Design review of a nanobody against a Paenibacillus bacteriocin immunity protein

Target, bacteriocin immunity protein from Paenibacillus: MENNELIAKLKSVCKELILQLRGNKGENRNALIDRKLISDLHLYIDLYKHSIRDDNMVSKEIVGILLYTCSRFYIQSKYSKNSDDLLKEFDRLNGKLLGIFVLKDM

Starting nanobody, numbered sequentially along the chain: EVQLVESGGGLVQPGGSLRLSCAASGFTFDTVAMSWVRQAPGKGLEWVATIYPLSGKKDYVDSVKGRFTISRDNAKKSLYLQMNSLRAEDTAVYYCAKVDWLSPGGDFDYRGQGTLVTVSS

Predicted complex (target, then binder):
Amino acid sequence: MENNELIAKLKSVCKELILQLRGNKGENRNALIDRKLISDLHLYIDLYKHSIRDDNMVSKEIVGILLYTCSRFYIQSKYSKNSDDLLKEFDRLNGKLLGIFVLKDM
Amino acid sequence: EVQLVESGGGLVQPGGSLRLSCAASGFTFDTVAMSWVRQAPGKGLEWVATIYPLSGKKDYVDSVKGRFTISRDNAKKSLYLQMNSLRAEDTAVYYCAKVDWLSPGGDFDYRGQGTLVTVSS
Repeated sequence: MENNELIAKLKSVCKELILQLRGNKGENRNALIDRKLISDLHLYIDLYKHSIRDDNMVSKEIVGILLYTCSRFYIQSKYSKNSDDLLKEFDRLNGKLLGIFVLKDM
Repeated sequence: EVQLVESGGGLVQPGGSLRLSCAASGFTFDTVAMSWVRQAPGKGLEWVATIYPLSGKKDYVDSVKGRFTISRDNAKKSLYLQMNSLRAEDTAVYYCAKVDWLSPGGDFDYRGQGTLVTVSS
């Protein structure tokens, strides 16, 4: 998959996940957790991490959309009946982002 | 500029059906989540339905589940709402709206005049 195509797919999955999570209204409802999109997100993040492994610079847009997507899982966990599932997805995604942007060989 | 033009409203008896259309222009339609919202006389806006562009998933307010179907045609840049088993409480002006994934407080960007649906015997 070419880098430009990878970035476009990553952004598309993030945008839709953000919108789906914001659409989960009501305190006593289970939030929609789109396992297919989440699986695709993690795949595209892994491919992106590999593609930038030797770079010192990252796109502000990519950082922003990944941070916002991650935060949406946490925010939604405050309102949904299935908050533990949402927190697990938050933890997985947050850990992956730390591995990309913060943690290096130590 | 973004334009959203609703049509298909009218007077219908309870139990009847109508199909609303929305013609969109001025943005990349096929990448944007689209919604129908409605405003009953003397009341605030109520979200009715959303269709998501990547997954094709649809979500509805509980009061219309099983009766209304949202759909889209990306080639025609059009959004639709099929309304079956109409009830008096469905009487409202219906607006189509694009959903901005970044807007923190403004979930619905509606700009058209809307289309009036009146359900009355």

Every structure and every change in binding described here is computed, not measured.

The first variant makes Ser55Lys and Lys57Tyr in the binder's CDR2. Ser55 hydrogen-bonds to target Glu16 and Gln20, while Lys57 rests against target Leu32 and forms a salt bridge with Asp34. Predicted binding is about unchanged relative to the starting design, which remains the best so far. Tyr57 keeps the Leu32 contact without the bridge, and Lys55 pairs with target Asp40 but sits near the like-charged Lys36. Neighbouring contacts also shift, so gains and losses may cancel.

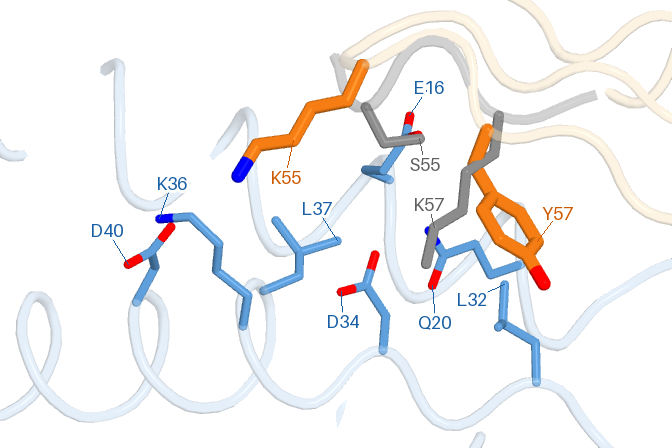
Ser55Lys and Lys57Tyr, with old side chains gray, new ones orange, and target residues including Glu16, Leu32, Asp34, Lys36 and Asp40 blue. Dashes in these pictures mark polar contacts in a single prediction; a bond that most other predictions lack is treated as absent in the text.

The next variant combines Pro53Gly in CDR2 with Asp107Gly and Phe108Leu in CDR3. Pro53 only grazes target Glu16, and the other two make no lasting contact. The prediction is that binding is probably indistinguishable from the best design so far, and the substitutions are not kept. Gly53 still only grazes Glu16, and binder Asp100 loses a backbone hydrogen bond to target Arg22 at no evident net cost.

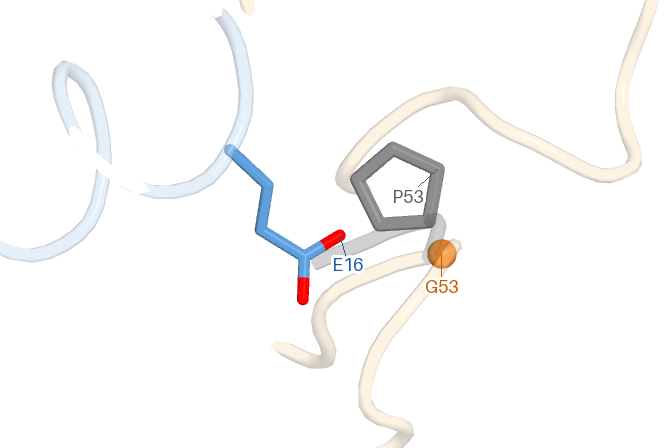
Pro53Gly beside target Glu16.

Leu54Arg and Ser55His in CDR2 come with Asp100Phe in CDR3. Leu54 lies against target Ser12, Val13, Glu16 and Leu37, Ser55 bonds to Glu16 and Gln20, and Asp100 has its backbone bond to Arg22. Compared with the best design so far, this binder shows a large loss of predicted affinity. It cannot be placed reliably on the target. A long, charged arginine may suit leucine's partly hydrophobic patch poorly, though the other substitutions could contribute.

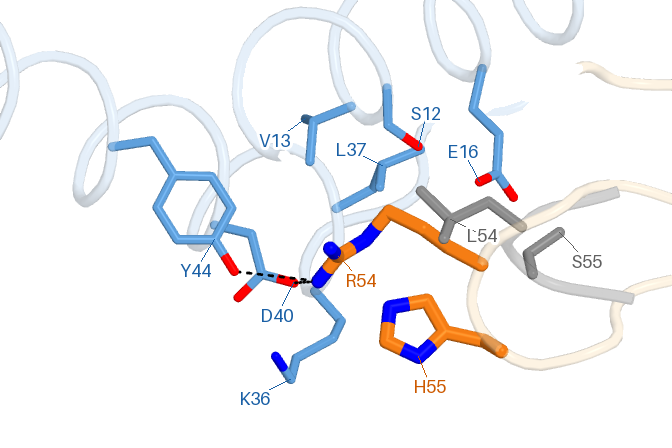
Leu54Arg and Ser55His with target residues including Ser12, Val13, Glu16 and Leu37.

Tyr52Ala in CDR2 is paired with Val99Ser in CDR3. Both original residues touch target Leu19, and Tyr52 also lies along Glu16 and Gln20. Modelled binding is greatly weakened relative to the best design so far, and no dependable complex emerges. Both substitutions remove nonpolar surface from around Leu19, a plausible cause that cannot be divided between them.

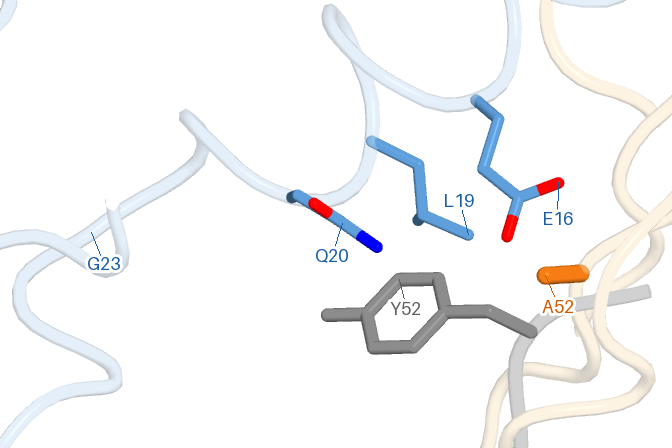
Tyr52Ala with target Glu16, Leu19, Gln20 and Gly23.

Another variant carries Tyr52His, Leu54Tyr and Trp101Tyr. Tyr52 and Leu54 cover the target helix around Glu16, while Trp101 in CDR3 nestles against target Lys15, Ile18, Leu19, Ile65 and Tyr68. This binder is expected to be looser than the best design so far, and its position is uncertain. All the replacements are aromatic, which suggests that a ring alone is not enough and that size and shape matter at one or more of these sites.

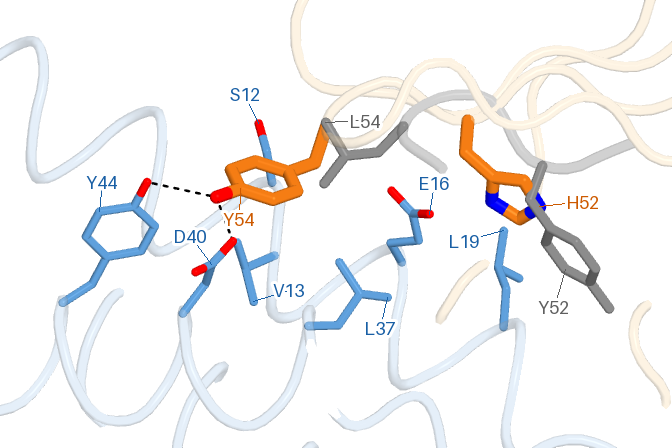
Leu54Tyr and Tyr52His with target residues including Val13, Glu16, Leu19 and Leu37.

Tyr52Asn is tried with Leu102His and Ser103His in CDR3. Tyr52 covers target Glu16, Leu19 and Gln20, Leu102 brushes Arg22 and Tyr68, and Ser103 has a backbone hydrogen bond to Arg22. Against the best design so far, the variant shows a large loss of computed affinity. Its new contacts cannot be read with confidence. Losing the broad tyrosine ring is a likely contributor, but the histidines are not tested separately.

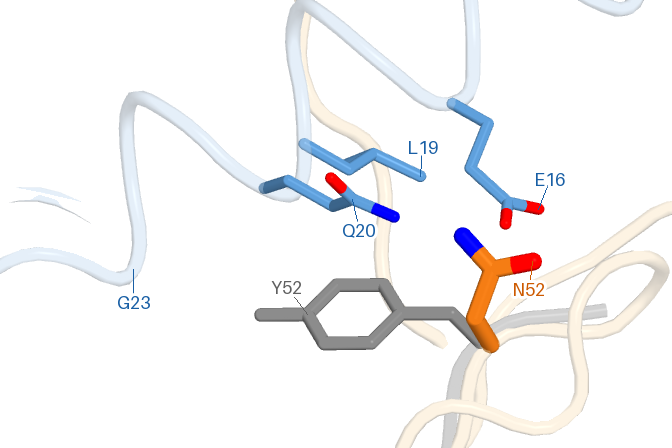
Tyr52Asn, laid onto the earlier design's pose, with target Glu16, Leu19, Gln20 and Gly23.

Tyr52His returns alongside Gly56Arg in CDR2 and Pro104Trp in CDR3. Of the original residues, only Tyr52 steadily touches the target, at Glu16, Leu19 and Gln20. Predicted binding is much weaker than for the best design so far, with no reliable placement. Tyr52 is again implicated, although replacing a glycine and a proline could also reshape the loops.

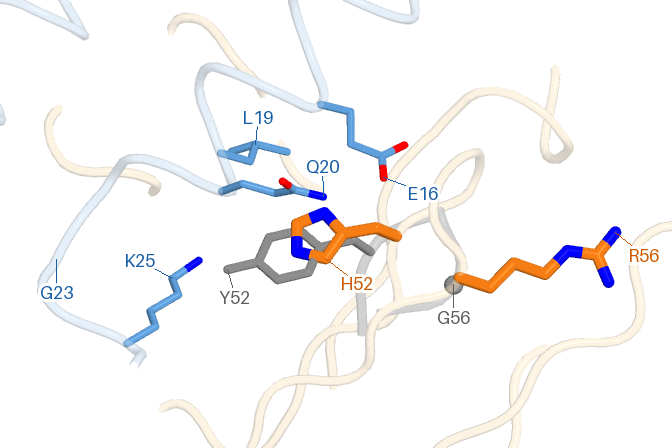
Tyr52His and Gly56Arg with target Glu16, Leu19, Gln20, Gly23 and Lys25.

Pro53Gly, Lys57Arg and Asp59Glu all fall in CDR2. Pro53 grazes target Glu16, Lys57 meets Leu32 and Asp34, and Asp59 has no regular partner. The variant is predicted to be tighter than the best design so far, and all three substitutions are carried forward. Gly53 now makes a backbone hydrogen bond to Glu16, Arg57 preserves both the packing and the salt bridge, and Glu59 just reaches target Gly23. Glycine offers a backbone NH that proline lacks, but the earlier Pro53Gly variant showed neither this bond nor a gain, so the benefit may depend on the combination.

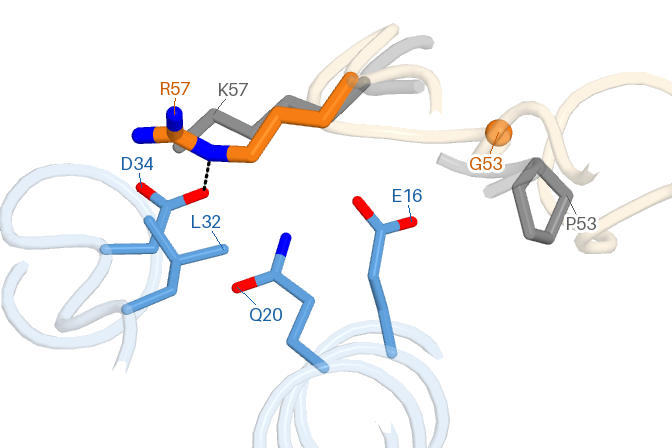
Lys57Arg and Pro53Gly with target Glu16, Gln20, Leu32 and Asp34.

On this new base, Thr31Asp in CDR1 joins Asp100Tyr and Ser103Gly. Thr31 lightly touches target Ser12 and Glu16, Asp100 now only skims Leu19 and Arg22, and Ser103 has its backbone bond to Arg22. Compared with the best design so far, the binder shows a loss of predicted affinity. Asp31 packs against and hydrogen-bonds to Ser12, and both Tyr100 and Gly103 have backbone bonds to Arg22. These contacts do not explain the loss.

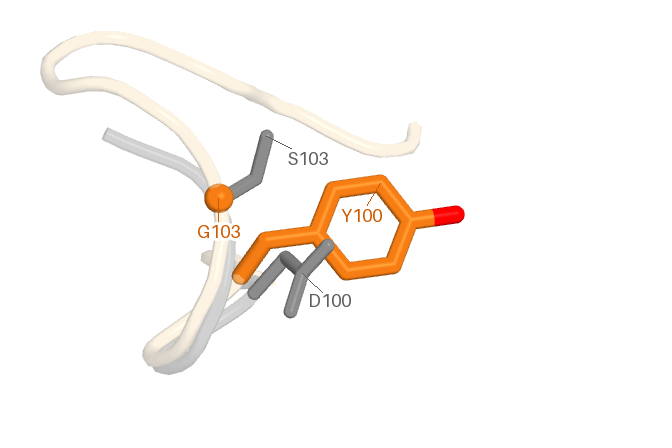
Asp100Tyr and Ser103Gly, with no target residue close enough to be drawn.

Asp30Ser in CDR1 is combined with Asp100Ser and Phe108Tyr. Asp100 skims target Leu19 and Arg22, while the other two have no steady partner. Computed binding improves relative to the best design so far, and all three are kept. Ser100 has a backbone bond to Arg22, and binder Glu59 gains a salt bridge with target Lys25. The bridge may matter, and the backbone bond is evidently no guarantee, since Tyr100 made it too.

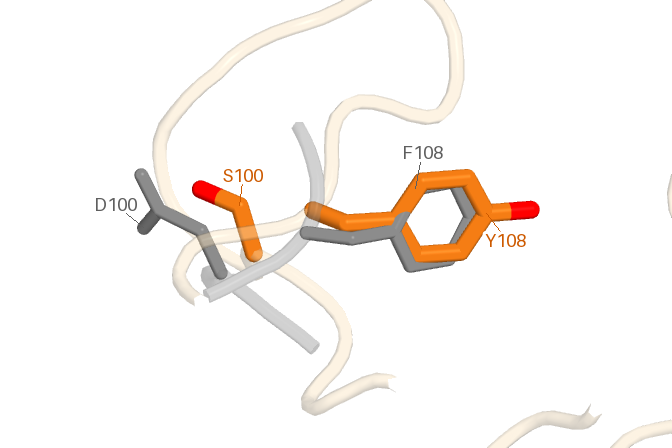
Asp100Ser and Phe108Tyr, with no target residue near enough to appear.

Val32Ser in CDR1 and Asp107Gly in CDR3 replace residues that make no consistent contact with the target. The variant is expected to bind more tightly than the best design so far, and it takes over that role. Neither new residue gains a contact, so the interface offers no direct explanation. A change in loop conformation or overall charge is possible.

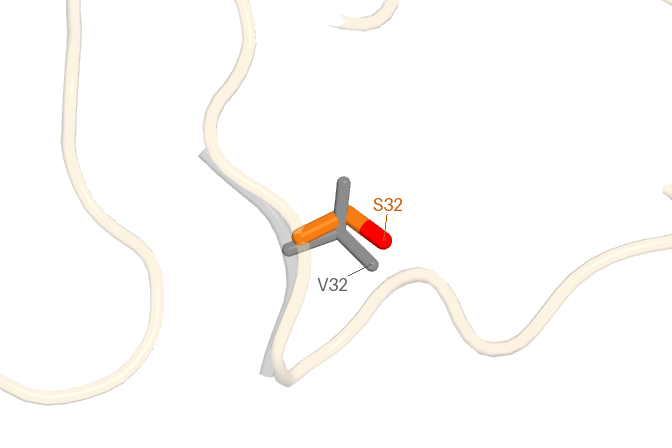
Val32Ser, with no target residue within drawing range.

The next substitutions are Thr31Val, Gly53Asp and Arg57Pro. Thr31 now rests on target Ser12, Gly53 has its backbone bond to Glu16, and Arg57 engages Leu32 and Asp34. In comparison to the best design so far, modelled affinity falls sharply, and no trustworthy complex is found. Proline cannot make the Asp34 salt bridge, and Asp53 would bring negative charge near Glu16, so either could be responsible.

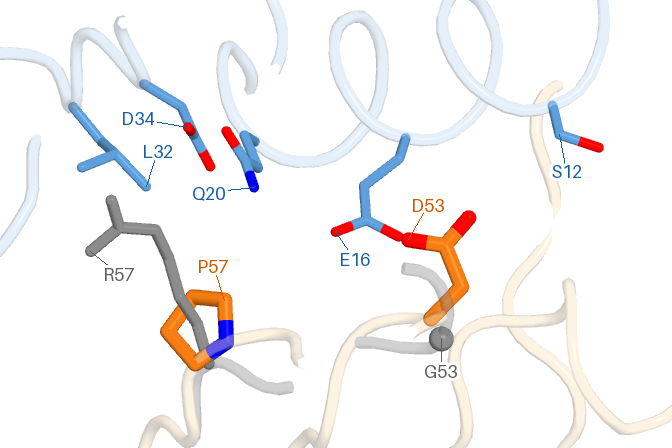
Arg57Pro and Gly53Asp, laid onto the earlier design's pose, with target residues including Glu16, Leu32 and Asp34.

Arg57Phe is paired with Ser100Thr. Arg57 lies on target Leu32 and pairs with Asp34, while Ser100 has its backbone bond to Arg22. Predicted binding is greatly weakened relative to the best design so far, and the binding geometry is unresolved. Loss of the salt bridge is a likely cause, though threonine's branching may also disturb CDR3. Tyr57 was tolerated earlier, but in a different background and with Lys55 supplying another bridge.

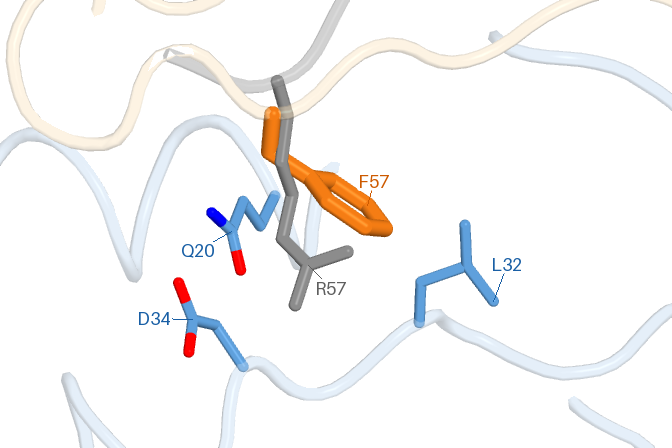
Arg57Phe with target Gln20, Leu32 and Asp34.

Ser55Asn comes with Ser103Gly. Ser55 hydrogen-bonds to target Glu16, and Ser103 has its backbone bond to Arg22. The variant is predicted to be far looser than the best design so far. Asn55 keeps the backbone bond to Glu16 but otherwise bonds to target Gln20 and Asp34, and binder Arg57 loses its salt bridge with Asp34. Gly103 retains the Arg22 bond, and both it and binder Leu102 add contacts with target Tyr68. Asparagine may be competing with Arg57 for Asp34, although Ser103Gly also appeared in an earlier variant that lost ground.

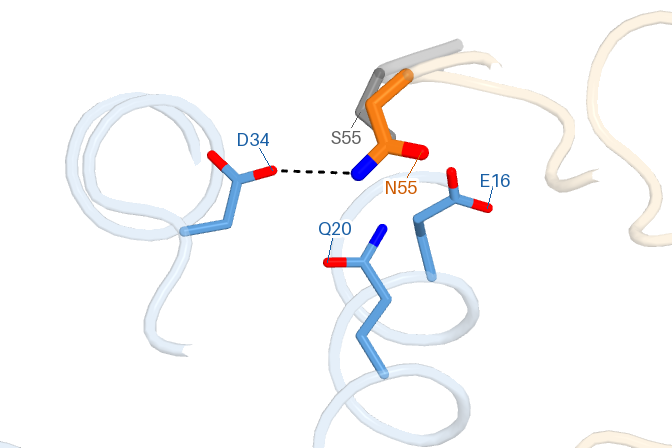
Ser55Asn with target Glu16, Gln20 and Asp34.

Arg57Pro is now combined with two reversions, Glu59Asp and Ser100Asp. Arg57 and Glu59 form salt bridges with target Asp34 and Lys25 respectively, and Ser100 bonds to Arg22. Compared with the best design so far, this binder shows a large loss of expected affinity and cannot be positioned with confidence. Proline removes the positive charge and constrains the backbone, while the shorter Asp59 may fall short of Lys25.

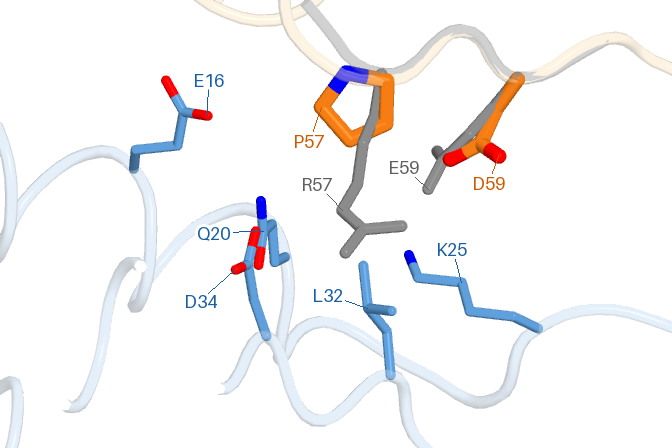
Arg57Pro and Glu59Asp, laid onto the earlier design's pose, with target residues including Lys25, Leu32 and Asp34.

Another variant makes Ser55Trp, Arg57His and Leu102Pro. Ser55 bonds to target Glu16, Arg57 meets Leu32 and Asp34, and Leu102 now has a backbone hydrogen bond to Tyr68. Computed binding is much weaker than for the best design so far, leaving no reliable contacts to inspect. Tryptophan may crowd the serine's site, a mostly neutral histidine is a poor partner for Asp34, and proline could disrupt the backbone bond.

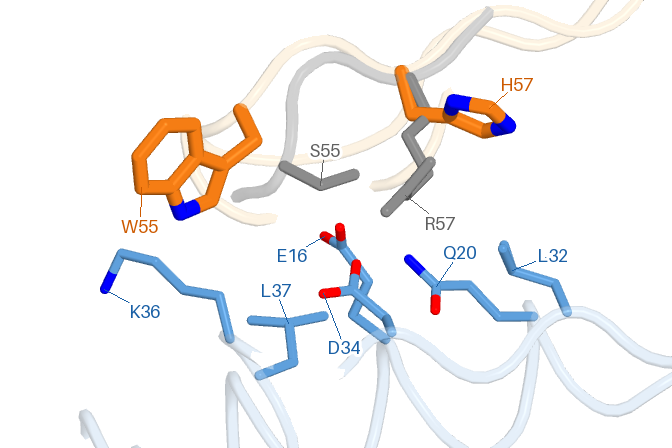
Ser55Trp and Arg57His, laid onto the earlier design's pose, with target residues including Glu16, Gln20, Leu32 and Asp34.

Thr31Ser is tried with Trp101Gln. Thr31 rests on target Ser12, and Trp101 sits among Lys15, Ile18, Leu19, Ile65 and Tyr68 with a backbone bond to Arg22. The variant is modelled as looser than the best design so far. Gln101 still touches Lys15 and Leu19 and bonds to the Lys15 backbone, but gives up the other contacts. Ser31 only brushes Leu19, and binder Leu54 leaves target Leu37. New packing by binder Ala33 and Trp47 apparently fails to make up for the lost tryptophan ring.

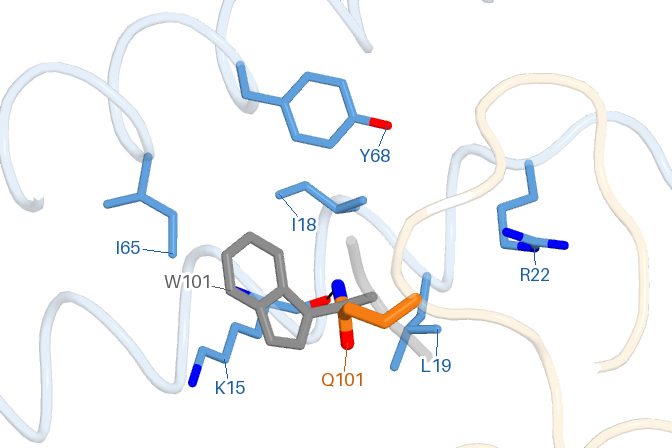
Trp101Gln with target Lys15, Ile18, Leu19, Arg22, Ile65 and Tyr68.

The best design overall carries Asp30Ser, Val32Ser, Pro53Gly, Lys57Arg, Asp59Glu, Asp100Ser, Asp107Gly and Phe108Tyr. It is predicted to bind far better than the starting nanobody, and its interface is modelled with confidence.

Final sequence: EVQLVESGGGLVQPGGSLRLSCAASGFTFSTSAMSWVRQAPGKGLEWVATIYGLSGRKEYVDSVKGRFTISRDNAKKSLYLQMNSLRAEDTAVYYCAKVSWLSPGGGYDYRGQGTLVTVSS

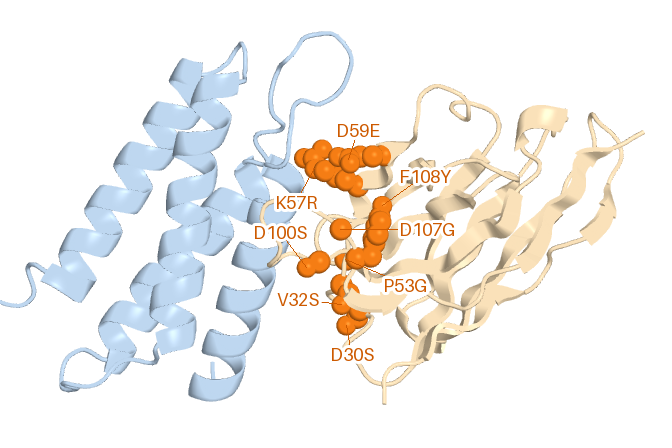
The whole final complex, with the target pale blue, the binder pale orange and the side chains that differ from the start as orange spheres.

The predictions favor a binder that covers the target's helical surface with well-fitted aromatic and nonpolar side chains. That means tyrosine at 52 over target Glu16, Leu19 and Gln20, leucine at 54 against Val13 and Leu37, valine at 99 on Leu19, and tryptophan at 101 reaching Ile18, Ile65 and Tyr68. Every variant that replaces one of these fares worse, though always with other substitutions present.

Around that core, they favor small residues at binder positions 53 and 55, glycine and serine, to hydrogen-bond with target Glu16. Long charged side chains suit the target's loops, with binder Arg57 pairing with Asp34 and binder Glu59 with Lys25. Binder Ser100, Leu102 and Ser103 supply backbone bonds to target Arg22 and Tyr68. Binder Ser32 and Gly107 are worth keeping as a pair, despite making no steady contact.

The predictions argue against shrinking or reshaping the core residues, putting proline at 57 or glycine at 103, and giving up the bridge to target Asp34 without a replacement. These cautions are inferred from combined substitutions. Added contacts alone are a poor guide, since variants can gain hydrogen bonds and still lose predicted affinity.